A tyrosine at the end of an exposed β-strand was the landmark of this site, on a MobA-like NTP transferase domain-containing protein from Thermoprotei. The binder was a 68-residue miniprotein.

Target sequence: MRIGAVVLAAGEAKRFGKNKLIQNFMGKPIIIRVIESVSFLDRVIIVGKYIEELIPFLKNEIVIYNPKWMLGISESIKLGVRFFQDYDGVLIVLGDMPLLTSETIRKIIINFKESCSAVVPVYNNIRGNPVLISRKLYEQVFSLSGDIGAREILKKRSDLCFVECGVEVVTDVDTESDLTSLQQP

Starting binder: MKDNLEIKFKNKETGKEYSPEEFGELAERLFEKLAKRFGSSEGKVEIYFEANTEEELKEIMKRVLKND

The two are predicted to dock like this:
Amino acid sequence: MRIGAVVLAAGEAKRFGKNKLIQNFMGKPIIIRVIESVSFLDRVIIVGKYIEELIPFLKNEIVIYNPKWMLGISESIKLGVRFFQDYDGVLIVLGDMPLLTSETIRKIIINFKESCSAVVPVYNNIRGNPVLISRKLYEQVFSLSGDIGAREILKKRSDLCFVECGVEVVTDVDTESDLTSLQQP
Amino acid sequence: MKDNLEIKFKNKETGKEYSPEEFGELAERLFEKLAKRFGSSEGKVEIYFEANTEEELKEIMKRVLKND
Repeated sequence: MRIGAVVLAAGEAKRFGKNKLIQNFMGKPIIIRVIESVSFLDRVIIVGKYIEELIPFLKNEIVIYNPKWMLGISESIKLGVRFFQDYDGVLIVLGDMPLLTSETIRKIIINFKESCSAVVPVYNNIRGNPVLISRKLYEQVFSLSGDIGAREILKKRSDLCFVECGVEVVTDVDTESDLTSLQQP
Repeated sequence: MKDNLEIKFKNKETGKEYSPEEFGELAERLFEKLAKRFGSSEGKVEIYFEANTEEELKEIMKRVLKND
């Protein structure tokens, strides 16, 4: 099965107030840590507002500009899924999750069965990210609009597969406080 | 010299890749703006700008150029 990764990096980061993805986390920019977690996959990085600041961190990457970055996440997801439309599945990776590892990503992928419409990581009964979307859902993805992510599509499905993961699948950086507290011993 | 940053312009409907010359100075200004941020870094980045029409591509490029 061919799986591609879509790294979502087009967000405005309103609550952070600046480009959070270039901020240092444990010695590396957040976006670099996320890209490293999926570096064993074919991948595309979706950028928007902060394209100029992100470029120096995207060496050897394929990048798609989302001109509708202010309208919500759905356009970034659609761009990425369209890029991989011939793949069996697409991993929707949020650019602001610095604790993701390649081990986490491999665990999600190995649980992808032909019967699954998606693979959803879970930690303490909380559904997390990244979500692996099968080709079965591509048409529904292309119908998304606004600030509606893949979650709306998943609510309608009875064929989801779940995989237990660690706290990394529910941990993102939204504020400066998040960044500081996540780096404390 | 220009191998570190590659900008591609594509029609989303047809898959056609437009040449930068079709956009003239607009494409040149976009490249200069983005290349300034890339600098002399090692490696290559490939950036796609996609739209349904040439006119939409021009509008997209103008929006990027307006951002400081």

The binder's second strand paired with the target strand running from Glu61 to that tyrosine, Tyr65. Its first helix lay against target Glu52, Ile55 and Lys59, and its second helix against target Tyr65 and Pro67. All structures here were computed, not measured, so every effect on binding is a prediction. Each round made replacements in the best binder so far, called the template, and was judged against it.

## Round 1: Positions 46 and 47

Glu46Gln and Ile47Val altered the pairing strand, where Glu46 made backbone hydrogen bonds to target Glu61 and Val63, and Ile47 touched target Ile55 and Val63. The modelled interface deteriorated sharply. The binder adopted a different pose, with Gln46 bonded to the backbone of target Tyr65 and Val47 against target Ile64. Although both replacements were conservative, together they apparently upset the register of the strands.

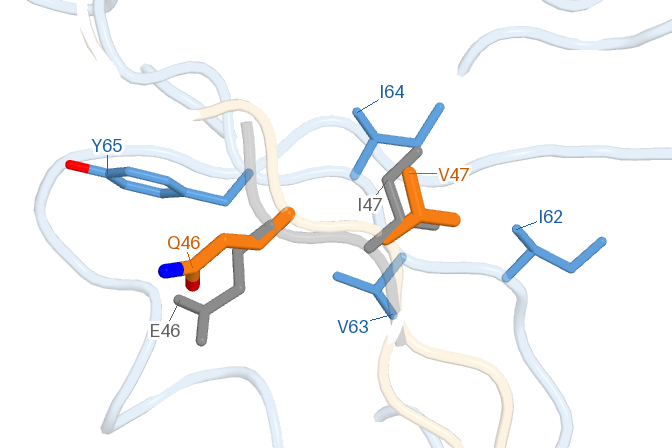
Glu46Gln and Ile47Val near target Ile62 to Tyr65, with the old binder laid onto the new pose, old side chains gray, new ones orange and target residues blue. Only one of the repeated predictions is pictured each time, with dashes for its possible hydrogen bonds; the description keeps to bonds found in a majority of the models.

## Round 2: Positions 48 and 63

Tyr48Val replaced a strand residue lying on target Ile62 and Ile64, and Arg63Gln a helix residue bonded to the backbone of target Pro67. The modelled interface improved, and this became the template. Val48 kept the strand pairing and the contact with target Ile64, while Gln63 kept its predecessor's bond, added one to target Tyr65 and nestled against both rings. Binder Glu50 also gained a salt bridge to target Arg82. Valine's preference for strands or glutamine's closer fit may have helped.

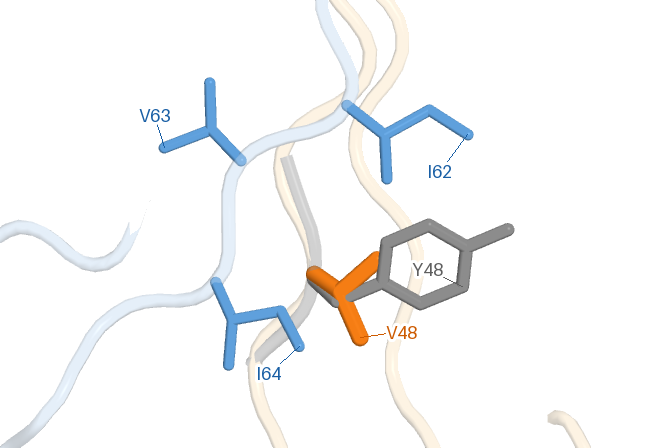
Tyr48Val beside target Ile62, Val63 and Ile64.

## Round 3: Positions 34 and 41

Leu34Met changed a helix residue touching target Ile55, and Ser41Ala a loop residue touching target Lys59. The modelled interface was essentially unchanged, so the template stood. Met34 reached target Ile51 and Glu52 instead, and Ala41 kept its contact. One nonpolar contact seemed to substitute for another.

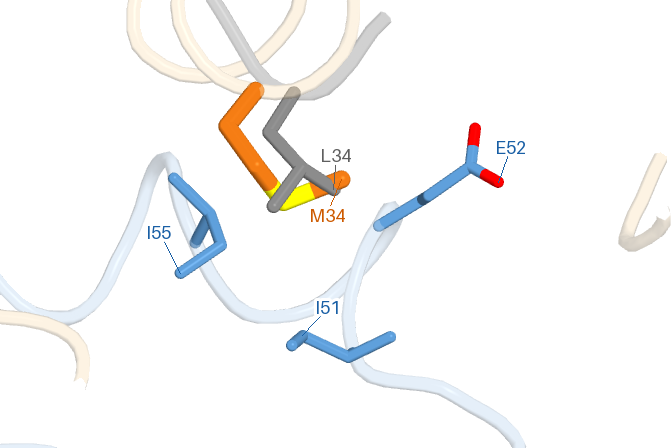
Leu34Met with target Ile51, Glu52 and Ile55.

## Round 4: Positions 41 and 48

Ser41Glu put an acid where serine met target Lys59, and Val48Tyr restored the ring where valine met target Ile64. Neither gain nor loss emerged in the modelled interface. Glu41 formed a salt bridge with the lysine and Tyr48 regained target Ile62, but binder Glu50 lost its bridge to target Arg82. These changes may have cancelled.

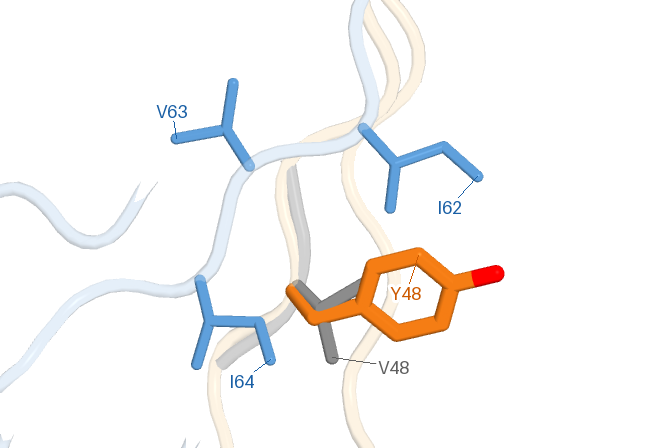
Val48Tyr beside target Ile62, Val63 and Ile64.

## Round 5: Positions 44 and 63

Lys44Leu and Gln63Ile removed two polar side chains. Lys44 had bonded through its backbone to target Asn60, and Gln63 had engaged target Tyr65 and Pro67. The modelled interface deteriorated. Leu44 preserved the backbone bonds, whereas Ile63, unable to hydrogen-bond through its side chain, only grazed its neighbors. That loss may have contributed, but its share could not be separated from that of Leu44.

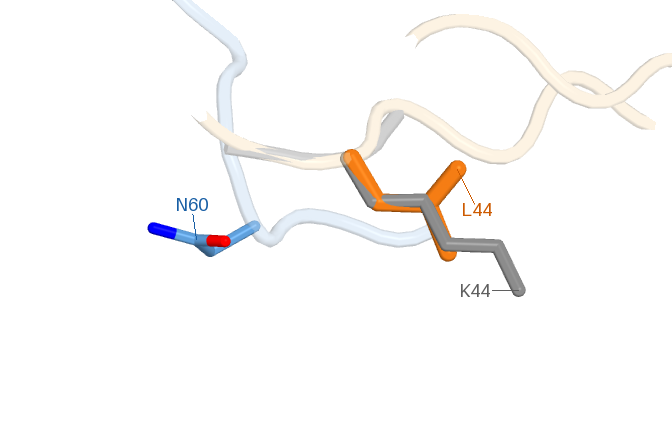
Lys44Leu next to target Asn60.

## Round 6: Positions 42 and 49

Glu42Asp shortened a loop residue that skimmed target Lys59, while Phe49Gln removed a ring resting on target Tyr65. The result was a deterioration of the modelled interface. Asp42 remained marginal, and Gln49 still touched the tyrosine and bonded to its backbone, but binder Arg37 and Lys44 each lost a hydrogen bond. An amide was plausibly a poor substitute for a broad aromatic surface.

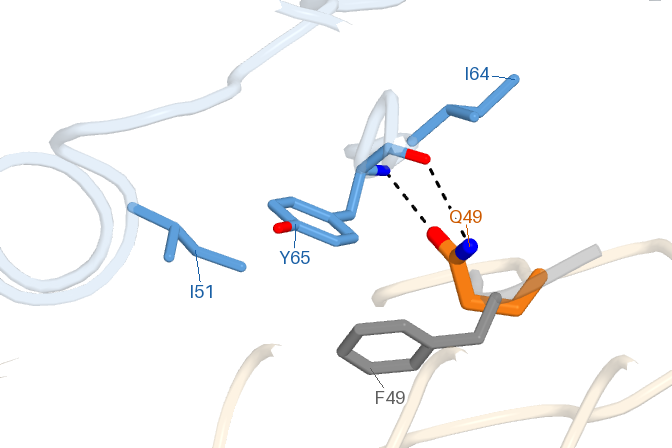
Phe49Gln among target Ile51, Ile64 and Tyr65.

## Round 7: Positions 34 and 46

Leu34His was combined with Glu46Asn. The leucine had touched target Ile55, and the glutamate had lain across target Ile62 while pairing with the strand. Here the modelled interface deteriorated severely. His34 kept its contact and bonded to target Glu52. Asn46 held the backbone pairing but lost target Ile62, and binder Gln63 loosened from target Tyr65 and Pro67. A shorter residue at 46, or a polar ring beside a hydrophobic patch, could have been responsible.

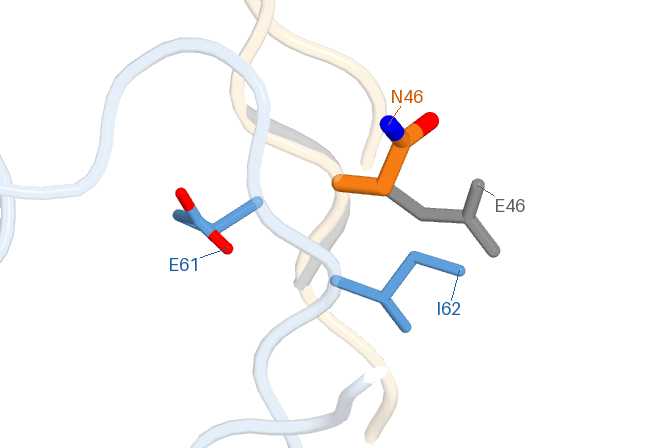
Glu46Asn with target Glu61 and Ile62.

## Round 8: Positions 44 and 50

Lys44His and Glu50Arg changed opposite ends of the pairing strand, which had been tied to target Asn60 by backbone bonds and to target Arg82 by a salt bridge. A large deterioration of the modelled interface followed. The pose shifted, and neither new residue held a steady contact. Repulsion between binder Arg50 and target Arg82 was a possible cause, as was the lost anchorage at 44.

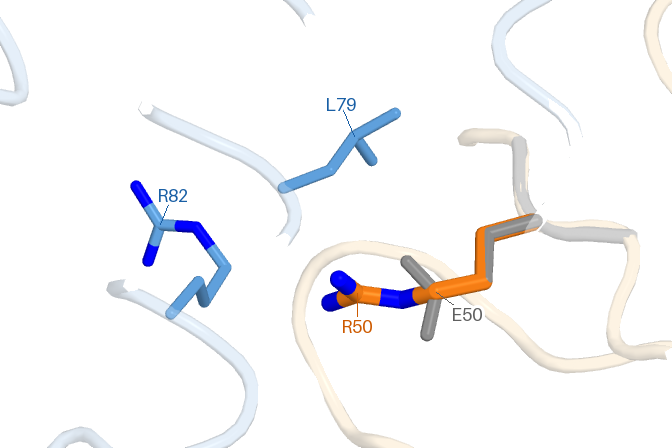
Glu50Arg near target Leu79 and Arg82.

## Round 9: Positions 45 and 48

Val45Leu and Val48Ile each added a carbon to the strand, where Val45 touched target Leu58 and Lys59, and Val48 touched target Ile64. With this pair the modelled interface improved, giving a new template. Leu45 settled among target Ile55, Leu58 and Val63, and Ile48 extended to target Phe83. Fuller hydrophobic packing on both faces of the sheet probably outweighed the loss of binder Glu50's salt bridge.

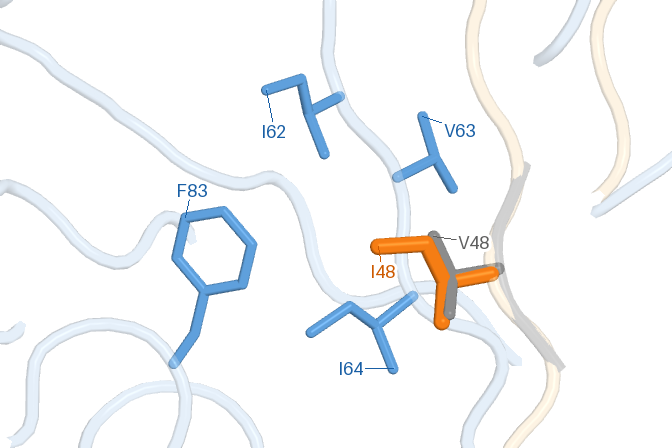
Val48Ile with target Ile62, Val63, Ile64 and Phe83.

## Round 10: Positions 16 and 38

Lys16Glu reversed a charge that had no steady target partner, and Phe38Tyr added a hydroxyl to a ring touching target Ile55 and Lys59. The modelled interface held level. Glu16 remained unengaged, and Tyr38 kept only the isoleucine, suggesting that the lysine contact was dispensable.

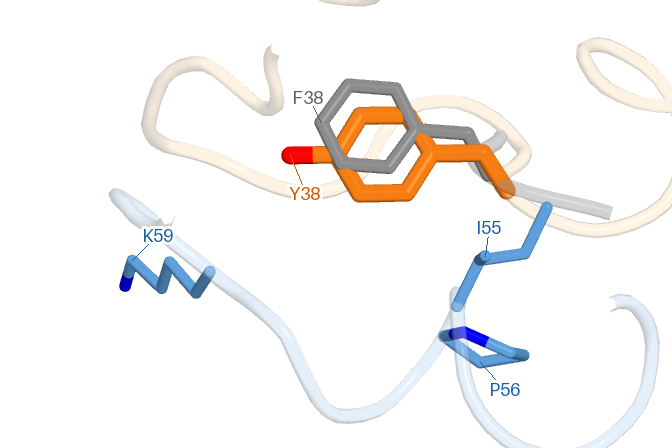
Phe38Tyr near target Ile55, Pro56 and Lys59.

## Round 11: Positions 12 and 43

Lys12Leu removed a loop charge that paired with target Glu75 but also lay against the positive target Arg82. Gly43Ala added a methyl group where glycine brushed target Asn60. No clear change appeared in the modelled interface. Leu12 met target Arg82 and Phe83 and bonded through its backbone to target Gln85, while Ala43 touched target Lys59. New packing and relief from repulsion may have balanced the lost salt bridge.

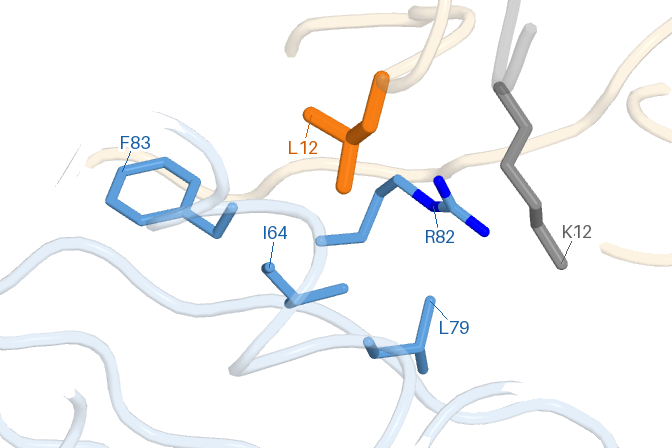
Lys12Leu near target Ile64, Leu79, Arg82 and Phe83, with the old binder laid onto the new pose.

## Round 12: Positions 40 and 43

Ser40Lys replaced a serine hydrogen-bonded to target Lys59, and Gly43Ala again replaced the glycine near target Asn60. The modelled interface stayed much as it was. Lys40 found no lasting partner, while Ala43 leaned on target Lys59. The serine's bond was apparently either minor or compensated.

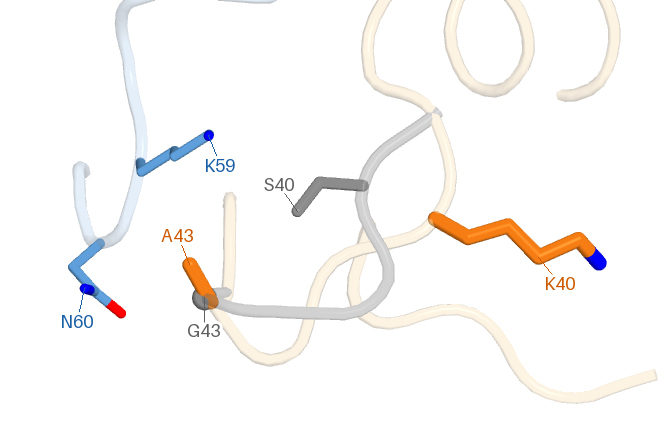
Gly43Ala and Ser40Lys by target Lys59 and Asn60.

## Round 13: Positions 51 and 58

Ala51Gly, in the binder's strand, and Lys58Glu, in its second helix, changed residues without steady target contacts. They left the modelled interface about the same. Neither new residue engaged the target, which probably explained the indifference.

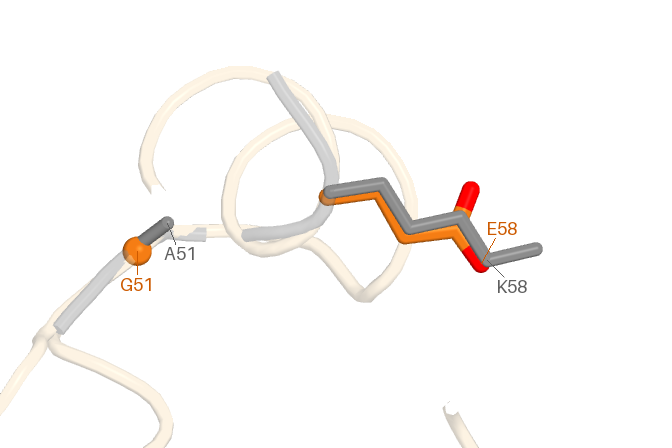
Ala51Gly and Lys58Glu, with no target residue close enough to be drawn.

## Round 14: Positions 34 and 40

Leu34Asn made the contact with target Ile55 polar, and Ser40Asp replaced the serine bonded to target Lys59. This time the modelled interface deteriorated. Asn34 still touched the isoleucine, but Asp40 made no steady contact despite its complementary charge. Since the serine's bond had been lost harmlessly in round 12, a polar amide against a hydrophobic side chain was the likelier cause.

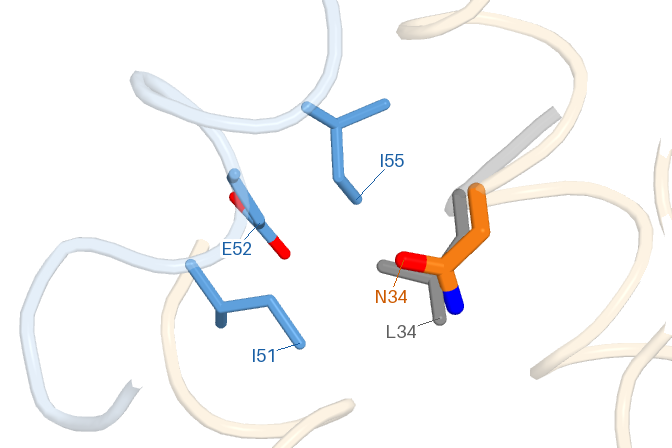
Leu34Asn with target Ile51, Glu52 and Ile55.

## Round 15: Positions 37 and 38

Arg37Asn removed an arginine that touched target Ile55 and formed a salt bridge with target Glu52. Phe38Arg replaced the ring against target Ile55 and Lys59. On balance, the modelled interface was unmoved. Asn37 bonded to the backbone of target Glu52 and touched target Pro56. Arg38 kept the ring's contacts and bonded to the backbone of target Leu58 and Lys59, so new hydrogen bonds may have made up for the bridge.

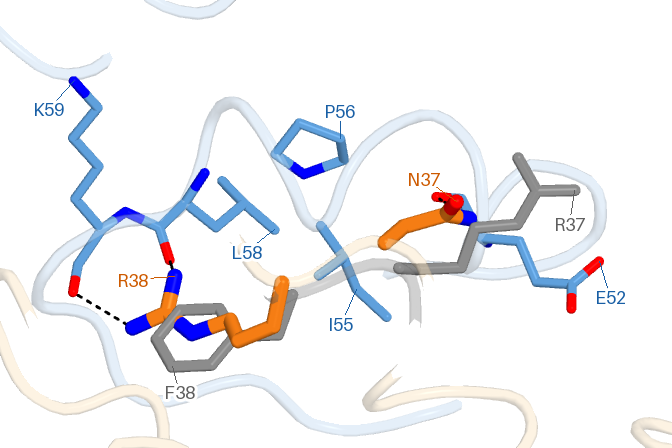
Arg37Asn and Phe38Arg along target Glu52, Ile55, Pro56, Leu58 and Lys59.

## Round 16: Positions 37 and 63

Arg37Glu reversed the charge paired with target Glu52, and Gln63Glu acidified the residue bonded to target Tyr65 and Pro67. The modelled interface showed no appreciable change. Yet Glu37 sat close to a like charge, and Glu63 lost all steady contact. The contacts did not explain this tolerance, which cast doubt on the importance of Gln63 in rounds 2 and 5.

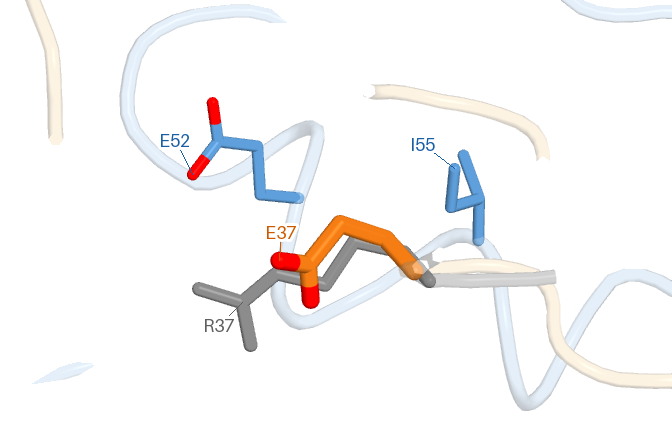
Arg37Glu beside target Glu52 and Ile55.

## Round 17: Positions 48 and 49

Ile48Ala trimmed the side chain touching target Ile64 and Phe83, and Phe49Leu replaced the ring on target Tyr65. Deterioration of the modelled interface ensued. Ala48 kept its backbone bonds but lost both side-chain contacts, while Leu49 still met the tyrosine. Reduced hydrophobic cover at either position was the likely cost.

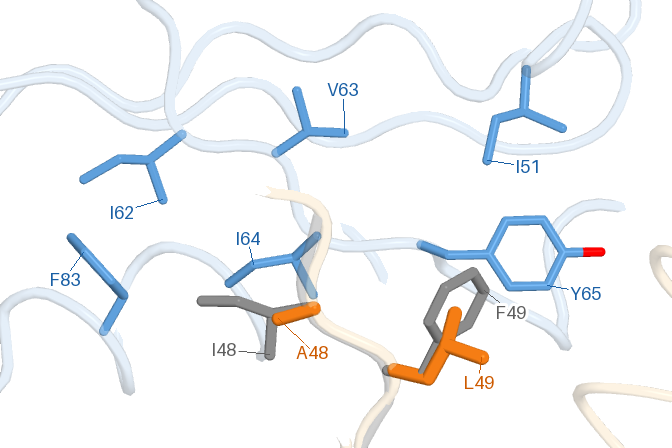
Ile48Ala and Phe49Leu with target Ile51, Ile62 to Tyr65, and Phe83.

## Round 18: Positions 45 and 50

Leu45Phe enlarged the residue seated among target Ile55, Leu58 and Val63, and Glu50Asp shortened one that only skirted target Leu79 and Arg82. The modelled interface deteriorated markedly. Phe45 exchanged target Val63 for Lys59, which binder Phe38 no longer touched, and Asp50 merely grazed target Leu79. The ring was perhaps too bulky for the recess, although aspartate, a poor strand former, may have shared the blame.

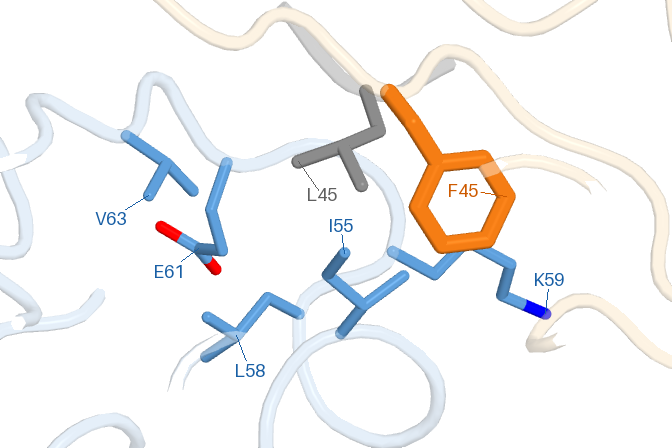
Leu45Phe among target Ile55, Leu58, Lys59, Glu61 and Val63.

## What the predictions favored

The best design was the template from round 9, which differed from the start by Val45Leu, Tyr48Ile and Arg63Gln and had a confidently predicted interface.

Final binder: MKDNLEIKFKNKETGKEYSPEEFGELAERLFEKLAKRFGSSEGKLEIIFEANTEEELKEIMKQVLKND

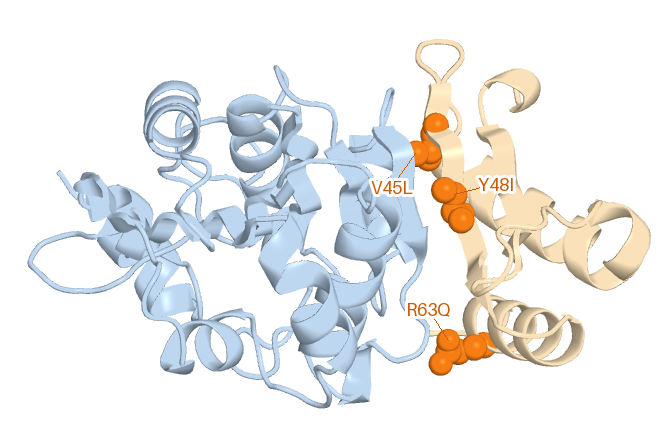
The final complex, with the target pale blue, the binder pale orange and the side chains that differ from the start as orange spheres.

Because replacements came in pairs, the preferences at single positions remained inferences. Above all, the predictions favored a strand at binder positions 44 to 49, paired backbone to backbone with target Asn60 to Tyr65 and flanked by well-fitted hydrophobic side chains. These were leucine at 45 and isoleucine at 47 toward target Ile55 and Val63, isoleucine at 48 toward target Ile64 and Phe83, and phenylalanine at 49 on target Tyr65. Leucine or methionine suited helix position 34, and binder Ile60 and Val64 completed the cover of the tyrosine.

Polar contacts at the rim were more negotiable: the bonds of binder Lys12, Arg37, Ser40 and Gln63 could each be lost without a predicted penalty. Within the strand, however, every design that replaced Lys44, Glu46 or Glu50 fared worse. The predictions therefore favored keeping those residues, and avoiding polar side chains at 34, a bulky ring at 45, alanine at 48 and loss of the aromatic ring at 49.